Our starting design is a 66-residue minibinder, and it sits against an alpha/beta hydrolase from Bacillota. Every structure and outcome here is a computed prediction, untested by experiment.

The target sequence: MKTTKFYLAKIPVIIWSVESDKVFIYVHGKMSNKESAKLFASIAQSRGYQTISFDLPEHGERKDENYRCNVFNGVFDLRQISAYALANWKTVSLYACSLGAYFSLQAYKDCINCRYGISYQKYV

The starting binder: MKVYLLRGDNGNISIGVSKEEALDALEIMKEQDPDVKVTIEPVEDDDEEAIEVFKEKFKKEFGDYL

The two are predicted to dock like this:
């Protein structure tokens, strides 16, 4: 499966699968990392989706950073990933595991207050 | 605008922007975990109460990350 690795600012990122107009943001759970998206990405690819995964604070490549895994930092990073995804794919969906699900629901609530900025750009 | 919140009883979620993405997400979740029971809830974009109810089940486990 094709992978592209890069850093969005300081956030380690993997984009999985061949290019498509549609993507899932994958948010990993506790004790995990961006590579845990491999099984999800392979199944999603069979349905024509790319997957973008990233390391949460204190996880994967980020264990030595002075950037704690709390809701504020996790939501901030997820917002950066979401903005990137909305700029690069026509359709953006999300899949999240346990801790990642908690952060994603917090980010979604905050993004409702700012949603026209993100959603409007995708639907105008 | 509606989004679709999918909750698996295995602790995983998905958020789809349309019915098509929600149905695809459902199939992907079931392929990963064939025994998962998934609920799908269409939510209007201004329905903060429905989203808050949906996430309350995670607060017990992860509230310490505040």
């Amino acid at each position: 499966m094709k992978t592209t690795k890069f850093y969005l600012a300081k956030i380690p990122v993997i984009i999985w699968s061949v290019e498509s107009d549609k993507v899932f943001i994958y948010v990993h759970g506790k004790m995990s990392n961006k590579e845990s998206a491999k099984l999800f990405a392979s199944i999603a690819q069979s349905r024509g989706y790319q997957t973008i995964s990233f390391d949460l604070p204190e996880h994967g490549e980020r264990k030595d950073e002075n950037y704690r895994c709390n809701v504020f930092n996790g939501v901030f990073d997820l917002r950066q990933i979401s903005a990137y995804a909305l700029a690069n794919w026509k359709t953006v969906s999300l899949y999240a595991c346990s801790l990642g699900a908690y952060f994603s629901l917090q980010a979604y609530k905050d993004c409702i207050n700012c949603r026209y900025g993100i959603s409007y750009q995708k639907y105008v | 605008m509606k989004v679709y919140l999918l909750r698996g009883d295995n602790g995983n979620i998905s958020i789809g922007v349309s019915k098509e993405e929600a149905l695809d997400a459902l199939e992907i979740m079931k392929e990963q975990d064939p025994d998962v029971k998934v609920t799908i809830e269409p939510v209007e974009d201004d329905d903060e109460e429905a989203i808050e109810v949906f996430k309350e089940k995670f607060k017990k486990e992860f509230g310490d990350y505040l």

The binder's second strand pairs with the target's backbone, G11 with S98, I13 with A96 and I15 with L94. On one side, its first helix rests I28 among the target's F24, F40, I43, A44 and R47. On the other, its second helix lays F54, F58, F62 and Y65 along a largely hydrophobic surface that includes the target's L99, Y102 and L105. Each candidate mutates the working design, our best so far.

## Candidate 1

We begin with mutant D46N, and predicted binding is preserved. The binder's D46 lies in a loop with no lasting hold on the target, and asparagine only grazes the target's I112. This peripheral charge seems to matter little, and we keep the starting design.

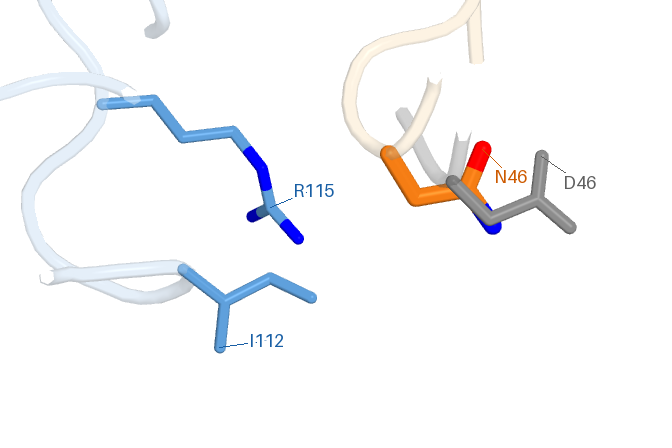
D46N beside the target's I112 and R115, with the old side chain gray, the new one orange and target residues blue. The close-ups each come from a single predicted structure, whose polar contacts are dashed; the text follows the consensus of the predictions, so the two can differ.

## Candidate 2

The V3W, I13Y, I28D, Y65M variant is predicted to be a far weaker binder, and we drop it. It has no reliable placement, so we can reason only from the old contacts. Tyrosine may crowd the space I13 fills by the target's A96, A101 and L105, while aspartate brings charge to I28's mostly oily site. V3's contact with the target's Y108 and Y65's with C69, L99 and F103 are also at stake.

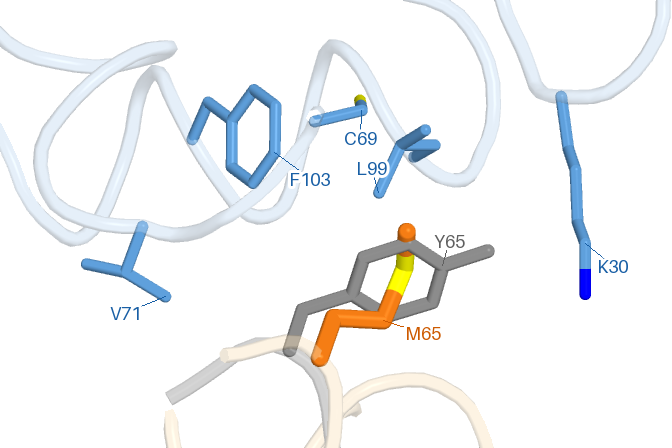
Y65M with the target's K30, C69, V71, L99 and F103.

## Candidate 3

If we introduce D24E and F58L, the predicted verdict is severe impairment, so neither stays. In the first helix, the longer glutamate switches its salt bridge from the target's R47 to K22. In the second, leucine still meets the target's A101, Y102 and L105, but may fill that space less well than a ring. The binder's K55 also loses its hydrogen bond to the target's Q106. Either mutation could be responsible.

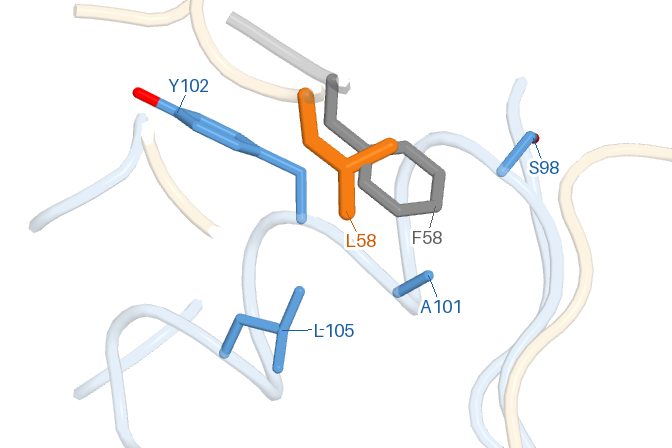
F58L among the target's S98, A101, Y102 and L105.

## Candidate 4

Apply I28M, and binding is expected to stay flat. Methionine reaches the same target residues as isoleucine: F24, F40, I43, A44 and R47. This site apparently accepts another hydrophobic shape, but with no gain we keep I28.

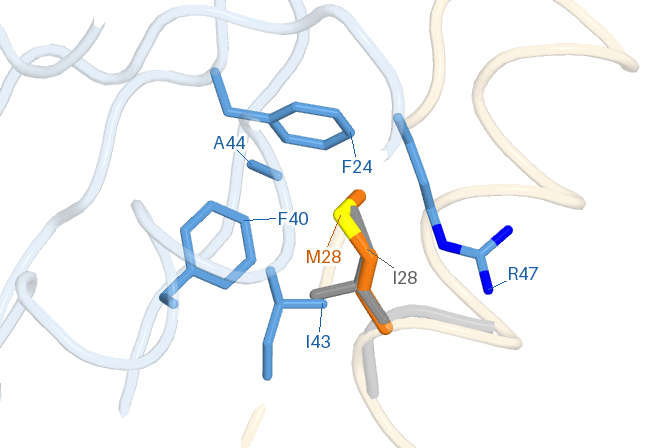
I28M among the target's F24, F40, I43, A44 and R47.

## Candidate 5

Next comes mutant V17E, K59E, and predicted binding is enhanced. The binder's loop residue 17 goes from brushing the target's T91, V92 and S93 to making no consistent contact. In the second helix, K59 only skims the target's Y102, whereas glutamate rests against it and hydrogen-bonds to Q106. That makes K59E the likelier contributor, though it is not tested alone. Both enter the working design.

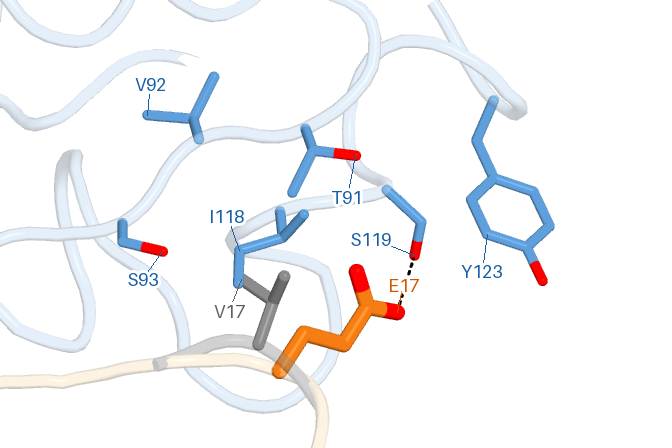
V17E near the target's T91, V92, S93, I118, S119 and Y123.

## Candidate 6

From that design we build V3L, L5G, N12H, E17S, predicted to be much the weaker binder and set aside. Histidine keeps N12's contacts with the target's Y95 and C97, leucine at position 3 reaches the target's I112, and serine lightly meets T91 and S93. Yet the whole binder shifts. Position 5 has no stable target contact either way, but glycine in a strand may loosen the binder's own fold.

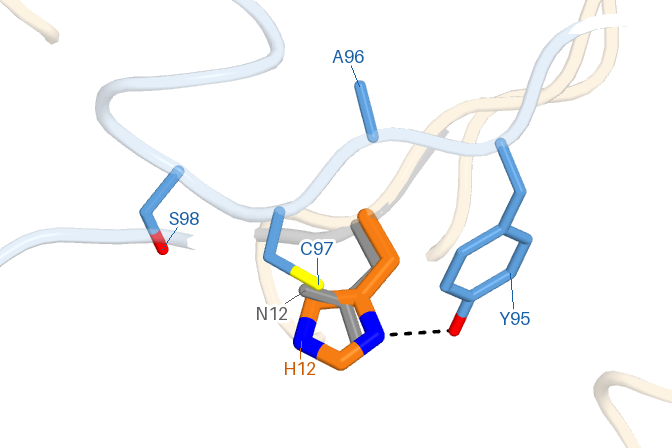
N12H beside the target's Y95, A96, C97 and S98.

## Candidate 7

With S14A introduced, the computed verdict is improvement, and we carry it forward. This may surprise you, because serine in the pairing strand hydrogen-bonds to the backbone of the target's L94, while alanine only brushes L94 and Y95. Perhaps a methyl group is cheaper to bury here than a hydroxyl, which must shed water. The binder's D45 also gains a hydrogen bond to the target's Y116.

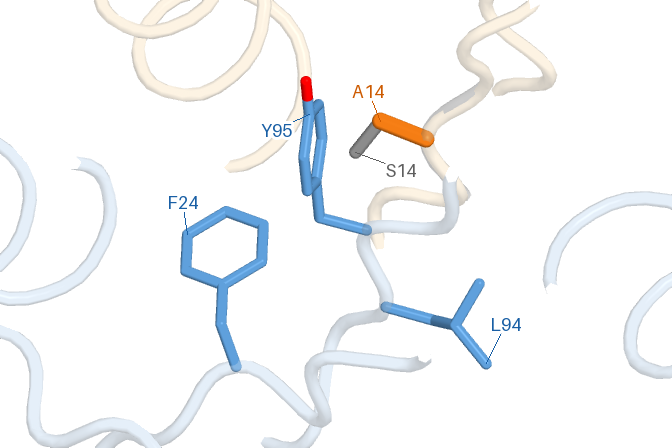
S14A near the target's F24, L94 and Y95.

## Candidate 8

If we apply G11S and E48Q, predicted binding goes down, and we keep neither. Serine retains glycine's backbone bond to the target's S98 and adds side-chain contact there. Position 48, in the second helix, just grazes the target's K109 before and after. Elsewhere, the binder's F62 gains contacts while I15 loses the target's Y108. Crowding at the strand's end or the lost negative charge could be the cause.

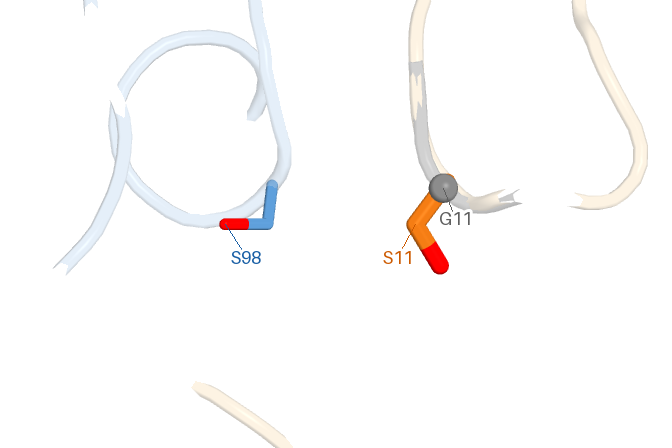
G11S next to the target's S98.

## Candidate 9

In mutant D24E, K55Q, predicted binding is diminished, so the working design stands. This time E24 keeps the salt bridge to the target's R47 but loses the hydrogen bond to Y49. Glutamine at 55, in the second helix, still hydrogen-bonds to the target's Q106, though it packs less against it. Both candidates carrying D24E disturb that position's polar contacts, which hints that aspartate's shorter reach fits better.

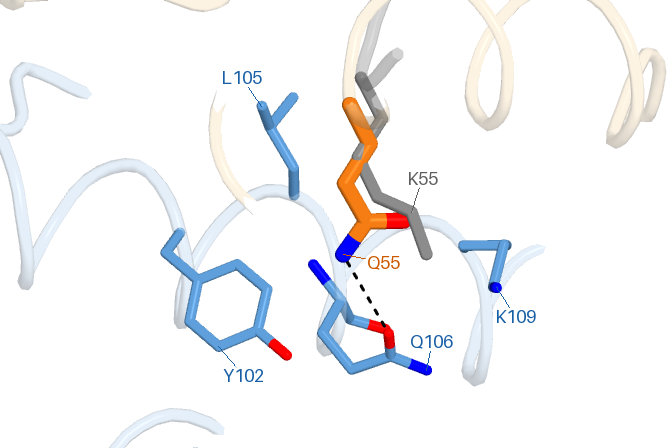
K55Q with the target's Y102, L105, Q106 and K109.

## Candidate 10

The E17V, K19E, F54M, L66N variant is modelled as the stronger binder and becomes the working design. E17 has by now settled against the target's T91 and the backbone of V92; the restored valine meets T91, G117 and I118. At the binder's tail, asparagine trades leucine's packing against the target's S98 and Y102 for contact with V71 and a hydrogen bond to Y102.

M54 keeps phenylalanine's contact with the target's L105, and position 19 stays off the interface. New salt bridges join the binder's E20 and E48 to the target's K22 and R115, respectively. The credit belongs to the set as a whole.

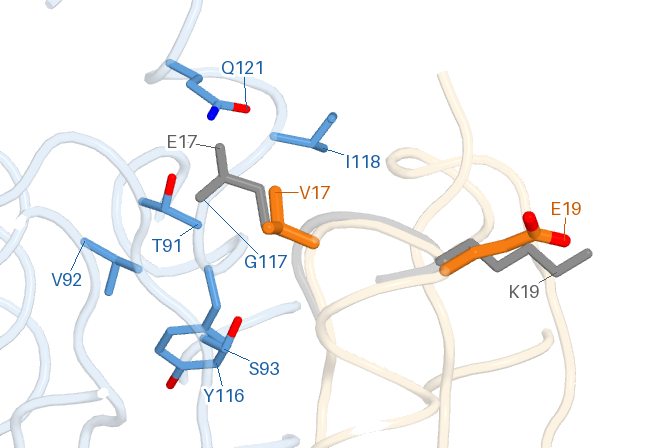
E17V and K19E, with the target's T91, V92, S93, Y116, G117, I118 and Q121.

## Candidate 11

Introduce I28L, and the predicted verdict is no change. Leucine keeps the target's F40, I43 and A44, gaining F24 while giving up R47. As with methionine, hydrophobic character seems to count for more than exact shape. Isoleucine stays.

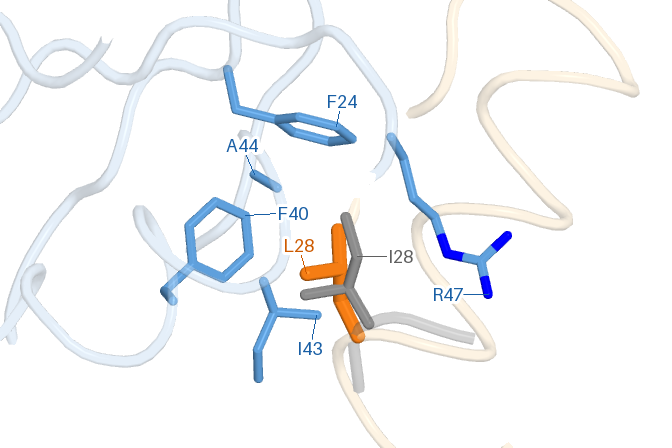
I28L among the target's F24, F40, I43, A44 and R47.

## Candidate 12

If E21K is applied to the binder, computed binding holds level. Both side chains lie from the first helix against the target's Y49 and T91, suggesting that their carbon stems matter more than their charge. The neighbouring E20 loses its salt bridge to the target's K22 with no evident net cost. We retain E21.

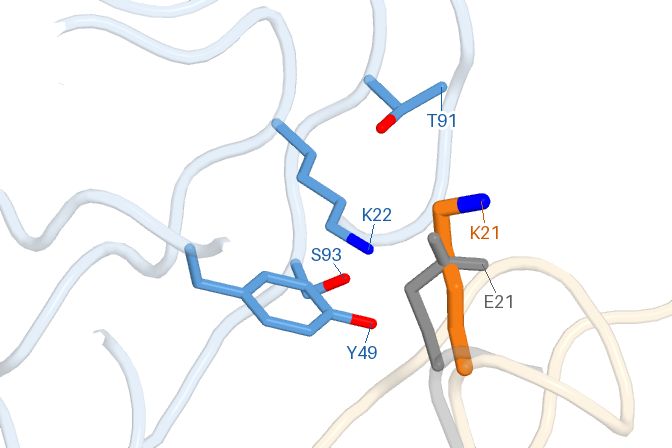
E21K near the target's K22, Y49, T91 and S93.

## Candidate 13

For mutant I13V, Y65V, predicted binding is sharply diminished, and we discard it. V13 keeps its backbone bond to the target's A96, but its side chain now meets only A101, losing A96 and L105. V65 touches the target's V71 but gives up tyrosine's backbone bond there, along with its packing against C69, L99 and F103. Both smaller side chains probably leave hydrophobic surface uncovered, though we cannot divide the loss between them.

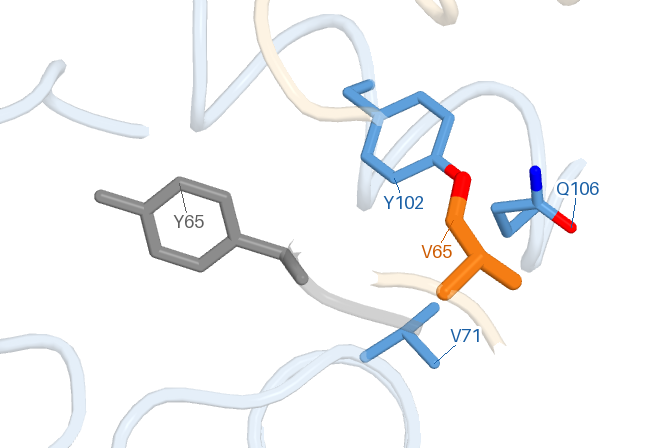
Y65V with the target's V71, Y102 and Q106, the old binder laid onto the new pose.

## Candidate 14

The K55R variant is predicted to bind neither more strongly nor more weakly. Arginine lies along the target's Y102, L105 and Q106 as lysine does, but loses the hydrogen bond to Q106 and brings its charge near the target's K109. The shared packing may be what matters most, and we stay with lysine.

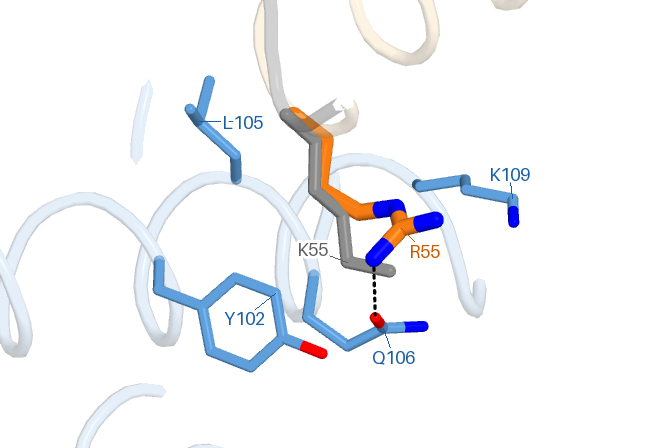
K55R beside the target's Y102, L105, Q106 and K109.

## Candidate 15

When V3T and E27L are introduced, the modelled verdict is heavy impairment, and both are rejected. In the first strand, V3 now rests against the target's I118, a contact the more polar threonine loses. In the first helix, leucine still touches the target's R47 but no longer offers an opposite charge. The binder's D45, E48 and I51 also lose contacts, so the disturbance extends beyond the mutated sites.

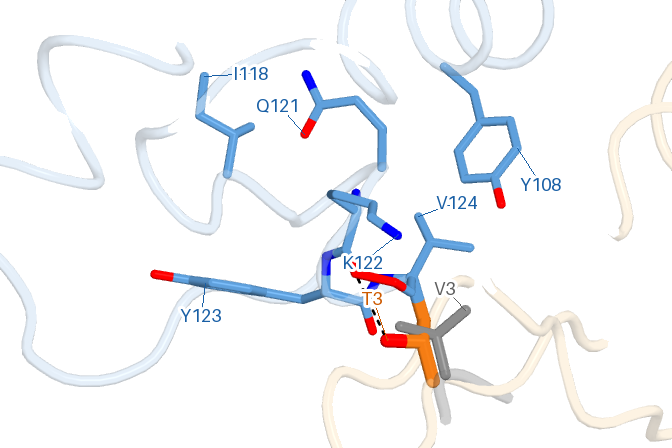
V3T with the target's Y108, I118, Q121, K122, Y123 and V124.

## Candidate 16

Apply V17E, E21D, E52R and K55G, and binding is expected to fall, so we decline them. E17 gains polar contacts with the target's V92, S93 and R115 but leaves G117 and I118. D21 swaps packing for a hydrogen bond to the target's Y49. R52 forfeits the salt bridge to the target's K109, and glycine removes most of K55's contact while probably destabilizing the helix. The new polar bonds apparently fail to repay these losses.

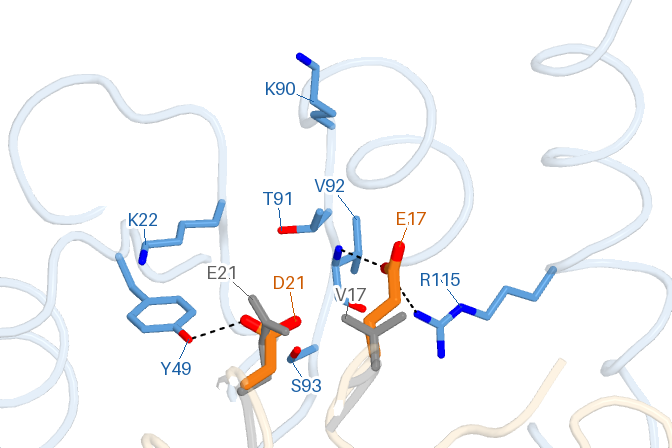
V17E and E21D with the target's K22, Y49, K90, T91, V92, S93 and R115.

## What this target wants

The best design is candidate 10, carrying S14A, K19E, F54M, K59E and L66N, with V17 restored. It is predicted to bind far better than the start, through a confidently modelled interface.

Its sequence: MKVYLLRGDNGNIAIGVSEEEALDALEIMKEQDPDVKVTIEPVEDDDEEAIEVMKEKFEKEFGDYN

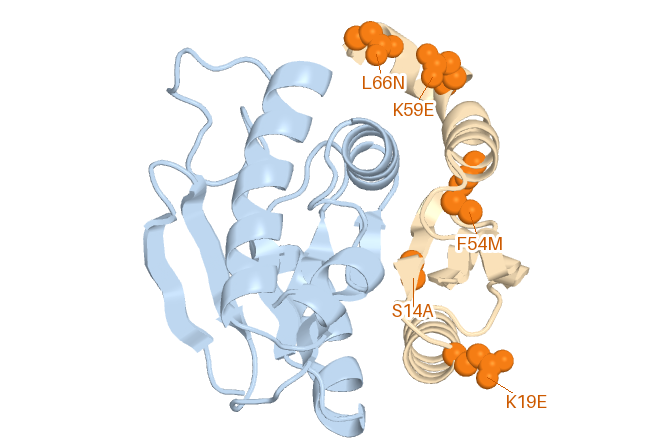
The whole final complex, with the target pale blue, the binder pale orange and side chains that differ from the start as orange spheres.

The predictions favor a binder strand paired with the target's L94, A96 and S98, with alanine over serine at binder position 14. Around it, they favor hydrophobic side chains: I13 against the target's A101 and L105, V3 against I118, and isoleucine, leucine or methionine at 28 against F40 and I43. The second helix covers the target's surface from L99 to L105 with F58, F62 and Y65, plus a long lysine or arginine at 55.

At the rim, the favored design sets the binder's D24, E48 and E52 opposite the target's R47, R115 and K109, while E59 and N66 hydrogen-bond to the target's Y102. Binder positions 21 and 46 tolerate the charge changes tried.

The warnings are less certain, because they come from combined mutations. The predictions argue against shrinking the binder's I13, F58 or Y65, making positions 3 or 28 polar, lengthening D24, or putting glycine into its first strand or second helix.